User: My target is TusB, a sulfurtransferase complex subunit from Bacteria candidate phyla: MAGVLHLLKGDRPSVAMATIARQVQAGDEVTVALLHGAPAPSLPASVRVHRVPDDVSYDQLLELIFHADQVITW
My starting antibody Fv: VH: EVQLQESGPGLVKPGGSLSLSCAASGFTISSYLMSWVRQTPERGLEWVAYISPSGAAKYAPSTVKGRFTVSRDNAKNTLYLQMNSLTSEDTAVYYCAALDIIDFIGFEYWGQGTLVTVSS VL: DIQMTQSPASLSASVGDRVTITCRASENIVINLAWYQQKPGKSPKLLVYNADNLAEGVPSRFSGSGSGTDFSLTISSLQPEDFATYYCQHNLRRPWTFGSGTKLEIK
How does it sit?

Model: Structures and binding changes here are all computed, with none measured in a laboratory. Numbering runs sequentially along each chain; H: and L: mark the antibody's heavy and light chains, and unprefixed residues are the target's.

The heavy loops cover the helix bearing Leu62, Ile65 and Phe66. The light loops follow the strand from Gln70 to Thr73 and reach Trp74, while L:Asp52 forms a salt bridge with Arg12.

User: What should I expect from valine in place of H:Ile101 and tyrosine in place of L:Leu92?

Model: Binding is expected to weaken. Valine keeps the CDR-H3 contacts with Leu62 and Ile65. Tyrosine, in CDR-L3, hydrogen-bonds to Gln70 but loses leucine's packing on Ile72 and backbone bond to Val71, suggesting a poorer fit along the strand.

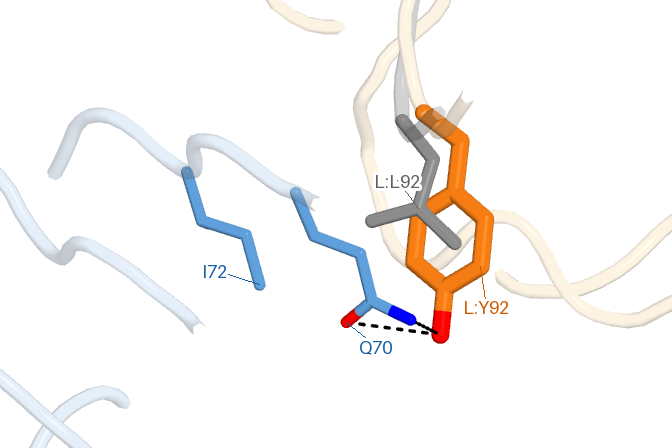
Tyrosine in place of L:Leu92 near Gln70 and Ile72, with old side chains gray, new ones orange and target residues blue. In every panel, a dashed line is a polar contact in that particular model; only those that persist from model to model count as bonds in the text.

User: How do threonine in place of H:Lys58, glutamine in place of H:Ile105, phenylalanine in place of L:Asn32 and lysine in place of L:Arg93 alter the interaction?

Model: It is predicted to be greatly diminished, and the candidate cannot be placed reliably. Phenylalanine lacks the amide with which L:Asn32 bonds to Val71's backbone, but any of these mutations could contribute.

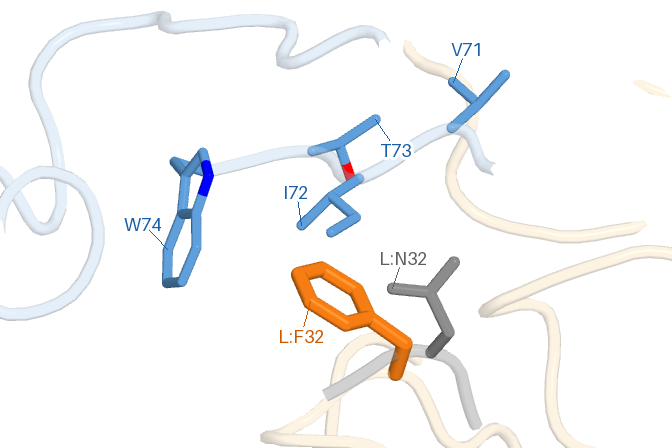
Phenylalanine in place of L:Asn32, with Val71, Ile72, Thr73 and Trp74.

User: Could leucine in place of H:Tyr50 and isoleucine in place of L:Arg94 boost binding?

Model: No, predicted binding stays about level. Leucine still rests against Phe66, but the old residues' hydrogen bonds to the Phe66 and Ala68 backbone disappear. A new bond from H:Lys58 to Phe66's backbone may compensate.

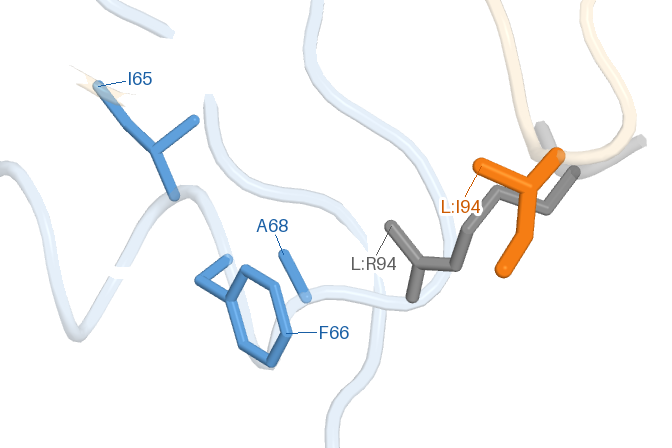
Isoleucine in place of L:Arg94, with Ile65, Phe66 and Ala68.

User: Do serine in place of H:Ala56 and histidine in place of H:Phe104 improve, impair or maintain binding?

Model: They are predicted to improve it, making this the running best. Serine touches Phe66 as alanine does, and histidine gives up a faint contact with Thr73. The benefit may be indirect: H:Ile101 gains Val71 packing and a backbone bond to Thr73, while H:Ile102 trades Tyr58 for a backbone bond to Lys9.

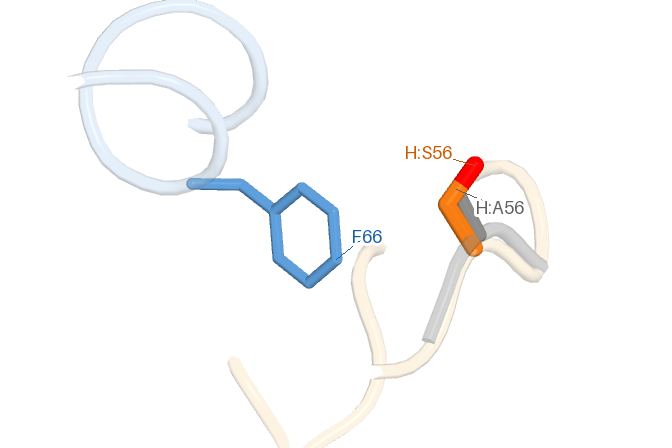
Serine in place of H:Ala56, beside Phe66.

User: Would aspartate in place of L:Asn91 and isoleucine in place of L:Leu92 outcompete the running best?

Model: No, this candidate is predicted to lose. Aspartate drops asparagine's light touch on Val71. Isoleucine keeps Gln70 and Ile72 but loses the Val71 backbone bond, and the recent CDR-H3 gains vanish. An unpaired charge beside the strand might be responsible.

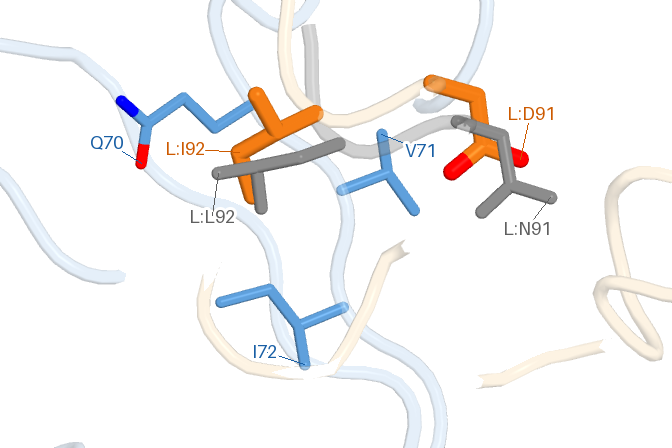
Isoleucine in place of L:Leu92 and aspartate in place of L:Asn91, with Gln70, Val71 and Ile72.

User: What is the expected effect of glycine in place of L:Asp52 and phenylalanine in place of L:Leu92?

Model: Much weaker predicted binding. Glycine removes the Arg12 salt bridge in CDR-L2. Phenylalanine still meets Gln70 and Ile72 but, like tyrosine, loses the Val71 backbone bond. New hydrogen bonds to His36 and Thr73 apparently cannot offset these and other losses.

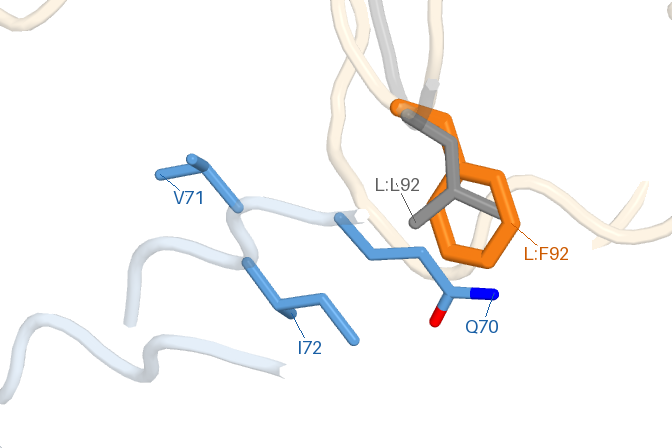
Phenylalanine in place of L:Leu92, with Gln70, Val71 and Ile72.

User: How do leucine in place of H:Pro53 and glutamine in place of H:Lys58 change the interaction?

Model: Its modelled strength hardly changes, so neither is kept. In CDR-H2, leucine exchanges proline's Leu62 contact for Asp59, and glutamine lies against Phe66 as lysine does, suggesting that contact needs no charge.

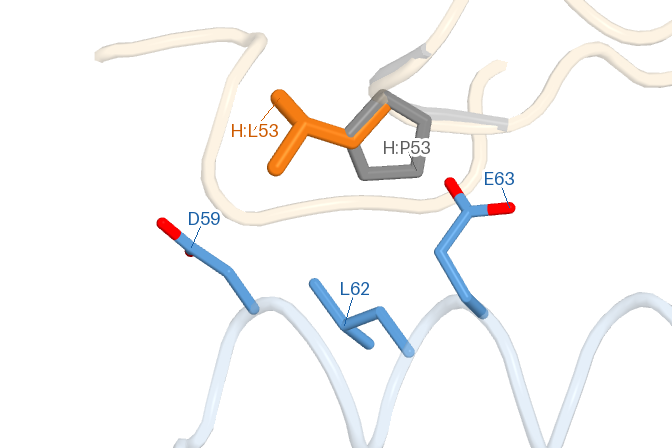
Leucine in place of H:Pro53, with Asp59, Leu62 and Glu63.

User: Could leucine in place of L:Ile31 and lysine in place of L:Arg94 strengthen binding?

Model: Yes, the prediction improves, and both join the running best. Leucine keeps Trp74 and adds Arg12. Lysine packs against Phe66 and bonds to the backbone of Ile65 and Phe66, rather than Phe66 and Ala68; its amine plausibly suits carbonyls exposed at the helix end. Meanwhile H:Ile101 leaves the strand for Leu61 and Leu62, and H:Lys58 takes over H:Tyr50's bond to Phe66.

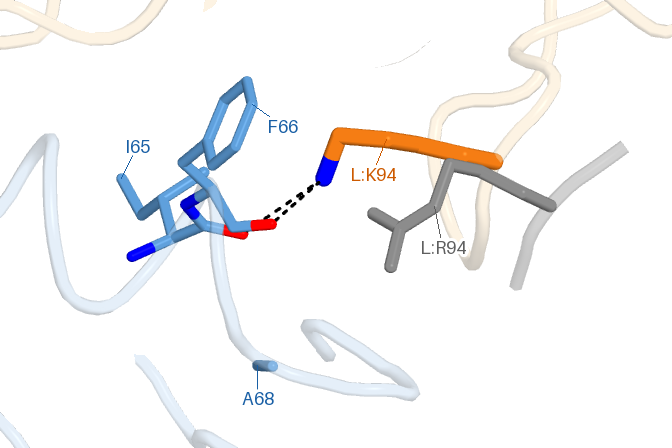
Lysine in place of L:Arg94, with Ile65, Phe66 and Ala68.

User: What is your estimate for lysine in place of H:Ala57 and isoleucine in place of L:Leu92?

Model: They likely impair binding, by prediction. Isoleucine preserves leucine's contacts, backbone bond included. Lysine reaches Phe66 and His67, where alanine only grazes Phe66, but H:Ser52 loses its Glu63 bond, H:Ser56 its Phe66 packing and H:Lys58 its Phe66 bond. The longer side chain may unsettle CDR-H2.

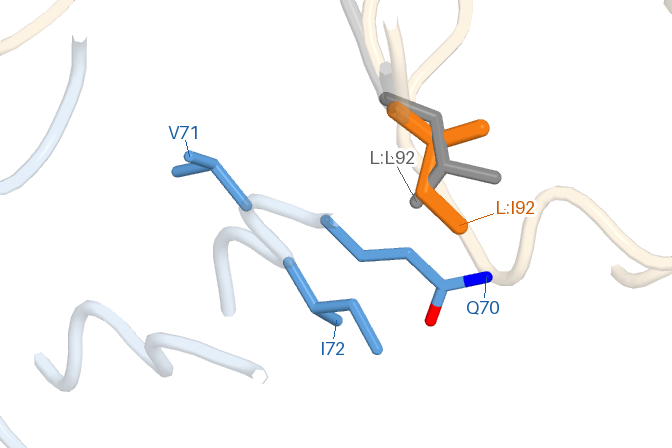
Isoleucine in place of L:Leu92, with Gln70, Val71 and Ile72.

User: Would histidine in place of H:Pro53 and leucine in place of H:Ile105 beat the running best?

Model: No, they are expected to fall behind. Histidine keeps proline's current neighbours, Asp59, Leu62 and Glu63. Leucine retains Leu7 and Thr73 while trading Lys9 for Ile65 and Val71. Losses elsewhere may outweigh that greasier packing: H:Ser54's backbone bond to Glu63, H:Lys58's bond to Phe66 and L:Trp96's contact with Ile65.

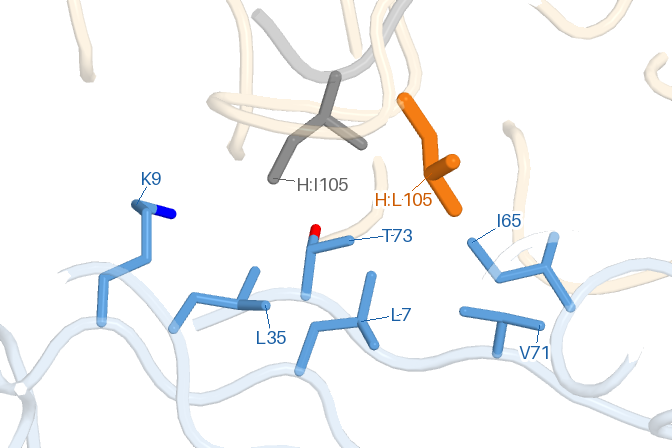
Leucine in place of H:Ile105, with Leu7, Lys9, Leu35, Ile65, Val71 and Thr73.

User: What should I expect from asparagine in place of H:Ser52, tyrosine in place of both L:Val30 and L:Leu31, and isoleucine in place of L:Leu92?

Model: Binding is expected to strengthen, and all four enter the running best. Asparagine, isoleucine and L:Tyr31 keep their predecessors' partners. L:Tyr30 adds Thr19 to Ile72 and Trp74, and L:Asn32 gains packing on Ile72. Broad rings in CDR-L1 plausibly cover this patch better, though no mutation is isolated. Isoleucine's presence in weaker candidates evidently does not rule it out.

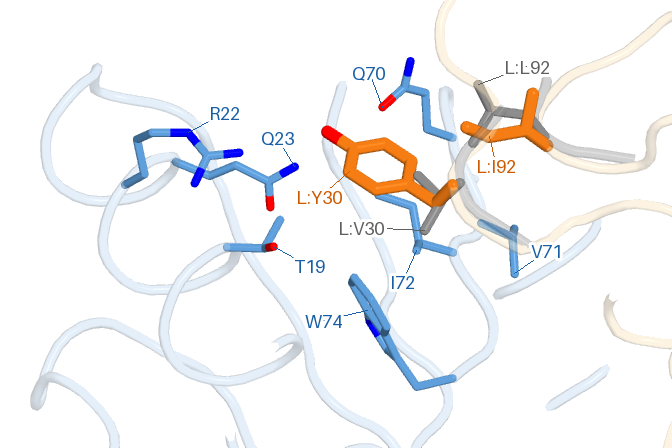
Isoleucine in place of L:Leu92 and tyrosine in place of L:Val30, with Thr19, Arg22, Gln23, Gln70, Val71, Ile72 and Trp74.

User: How do aspartate in place of L:Tyr30 and tyrosine in place of L:Asp52 affect the interaction?

Model: Predicted binding falls sharply, and no dependable bound arrangement emerges. A charge replaces the ring covering Ile72 and Trp74, while Arg12 loses its acidic partner. Either could be costly.

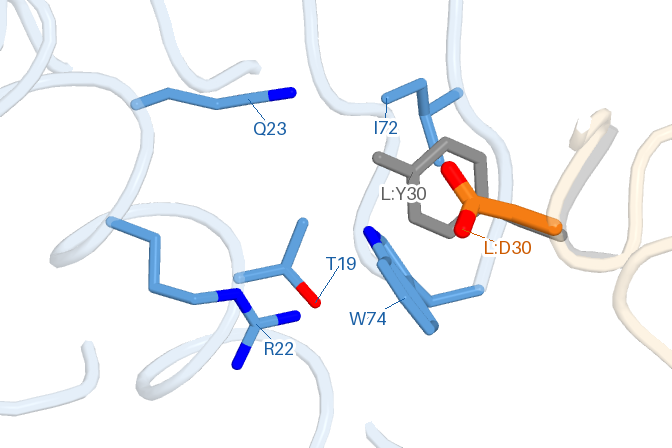
Aspartate in place of L:Tyr30, with Thr19, Arg22, Gln23, Ile72 and Trp74.

User: Could leucine in place of H:Pro53 and glutamine in place of H:Lys58 help in this background?

Model: No, modelled binding stays about level. Leucine adds Asp59 to Leu62, and glutamine adds a bond to Phe66's backbone. H:Ser54 loses its Glu63 bond and L:Lys94 its Phe66 packing, perhaps cancelling those gains.

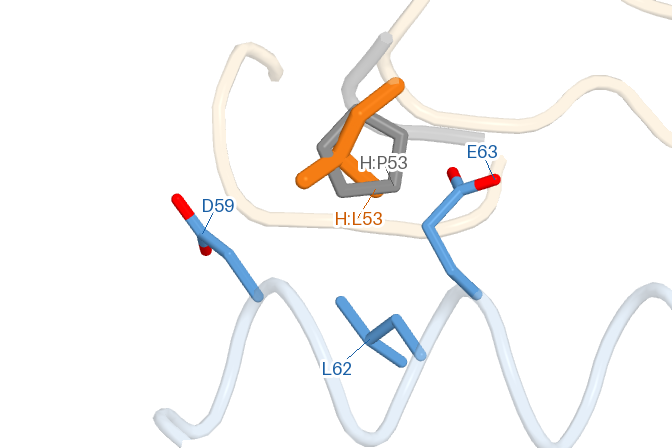
Leucine in place of H:Pro53, with Asp59, Leu62 and Glu63.

User: Do leucine in place of H:Pro53 and phenylalanine in place of H:Leu99 raise, lower or maintain binding?

Model: They are predicted to roughly maintain it. Phenylalanine brings a previously idle CDR-H3 position against Leu62. Leucine adds Asp59 and a backbone bond to Glu63, but H:Ser54 loses its own Glu63 bond. The extra packing brings no evident benefit.

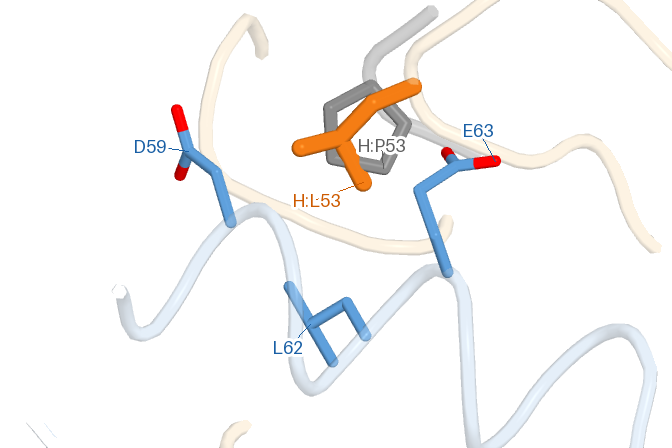
Leucine in place of H:Pro53, beside Asp59, Leu62 and Glu63.

User: Would proline in place of H:Tyr32 and tryptophan in place of H:Tyr50 outcompete the running best?

Model: Plausibly not; the predictions look evenly matched. Before and after, these positions only brush Leu62 and Phe66 respectively, which may explain their tolerance.

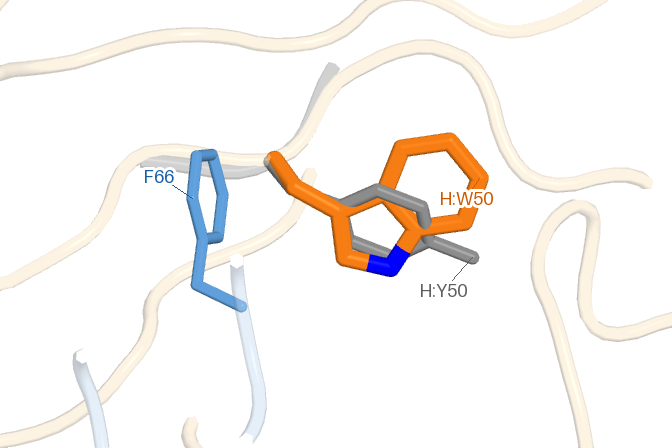
Tryptophan in place of H:Tyr50, beside Phe66.

User: Which design is best overall?

Model: The one carrying H:Asn52, H:Ser56, H:His104, L:Tyr30, L:Tyr31, L:Ile92 and L:Lys94. It is predicted to bind far better than the start, with a confidently modelled interface.

Its sequence: VH: EVQLQESGPGLVKPGGSLSLSCAASGFTISSYLMSWVRQTPERGLEWVAYINPSGSAKYAPSTVKGRFTVSRDNAKNTLYLQMNSLTSEDTAVYYCAALDIIDHIGFEYWGQGTLVTVSS VL: DIQMTQSPASLSASVGDRVTITCRASENIYYNLAWYQQKPGKSPKLLVYNADNLAEGVPSRFSGSGSGTDFSLTISSLQPEDFATYYCQHNIRKPWTFGSGTKLEIK

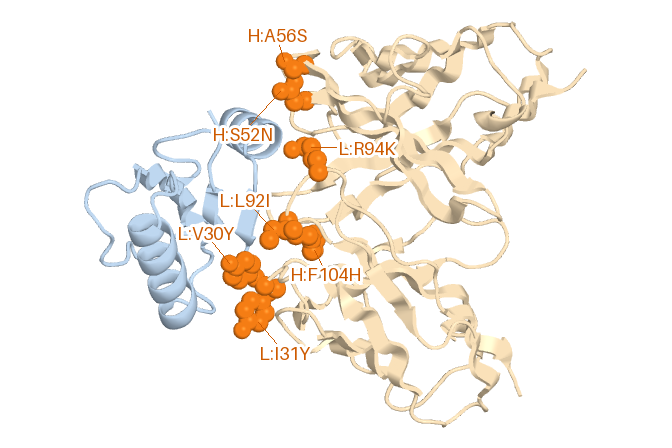
The final complex, with the target pale blue, the binder pale orange and side chains that differ from the start as orange spheres.

User: What does this target want from a binder?

Model: Along the helix, the predictions favor hydrophobic packing from H:Ile101 on Leu61, Leu62 and Ile65, and from H:Leu33 on Phe66. They also favor small polar partners for Glu63 at H:52 and H:54, and lysine at L:94 for the backbone at the helix end.

Along the strand, they favor L:Asn32's hydrogen bonding and a branched aliphatic residue at L:92 that preserves the Val71 backbone bond. Tyrosines at L:30 and L:31 cover Trp74, and an acid at L:52 pairs with Arg12.

They argue against removing that acid, placing rings at L:32 or L:92, or adding charges at L:30, L:91 or H:57. Since mutations always come in groups, these warnings remain inferences.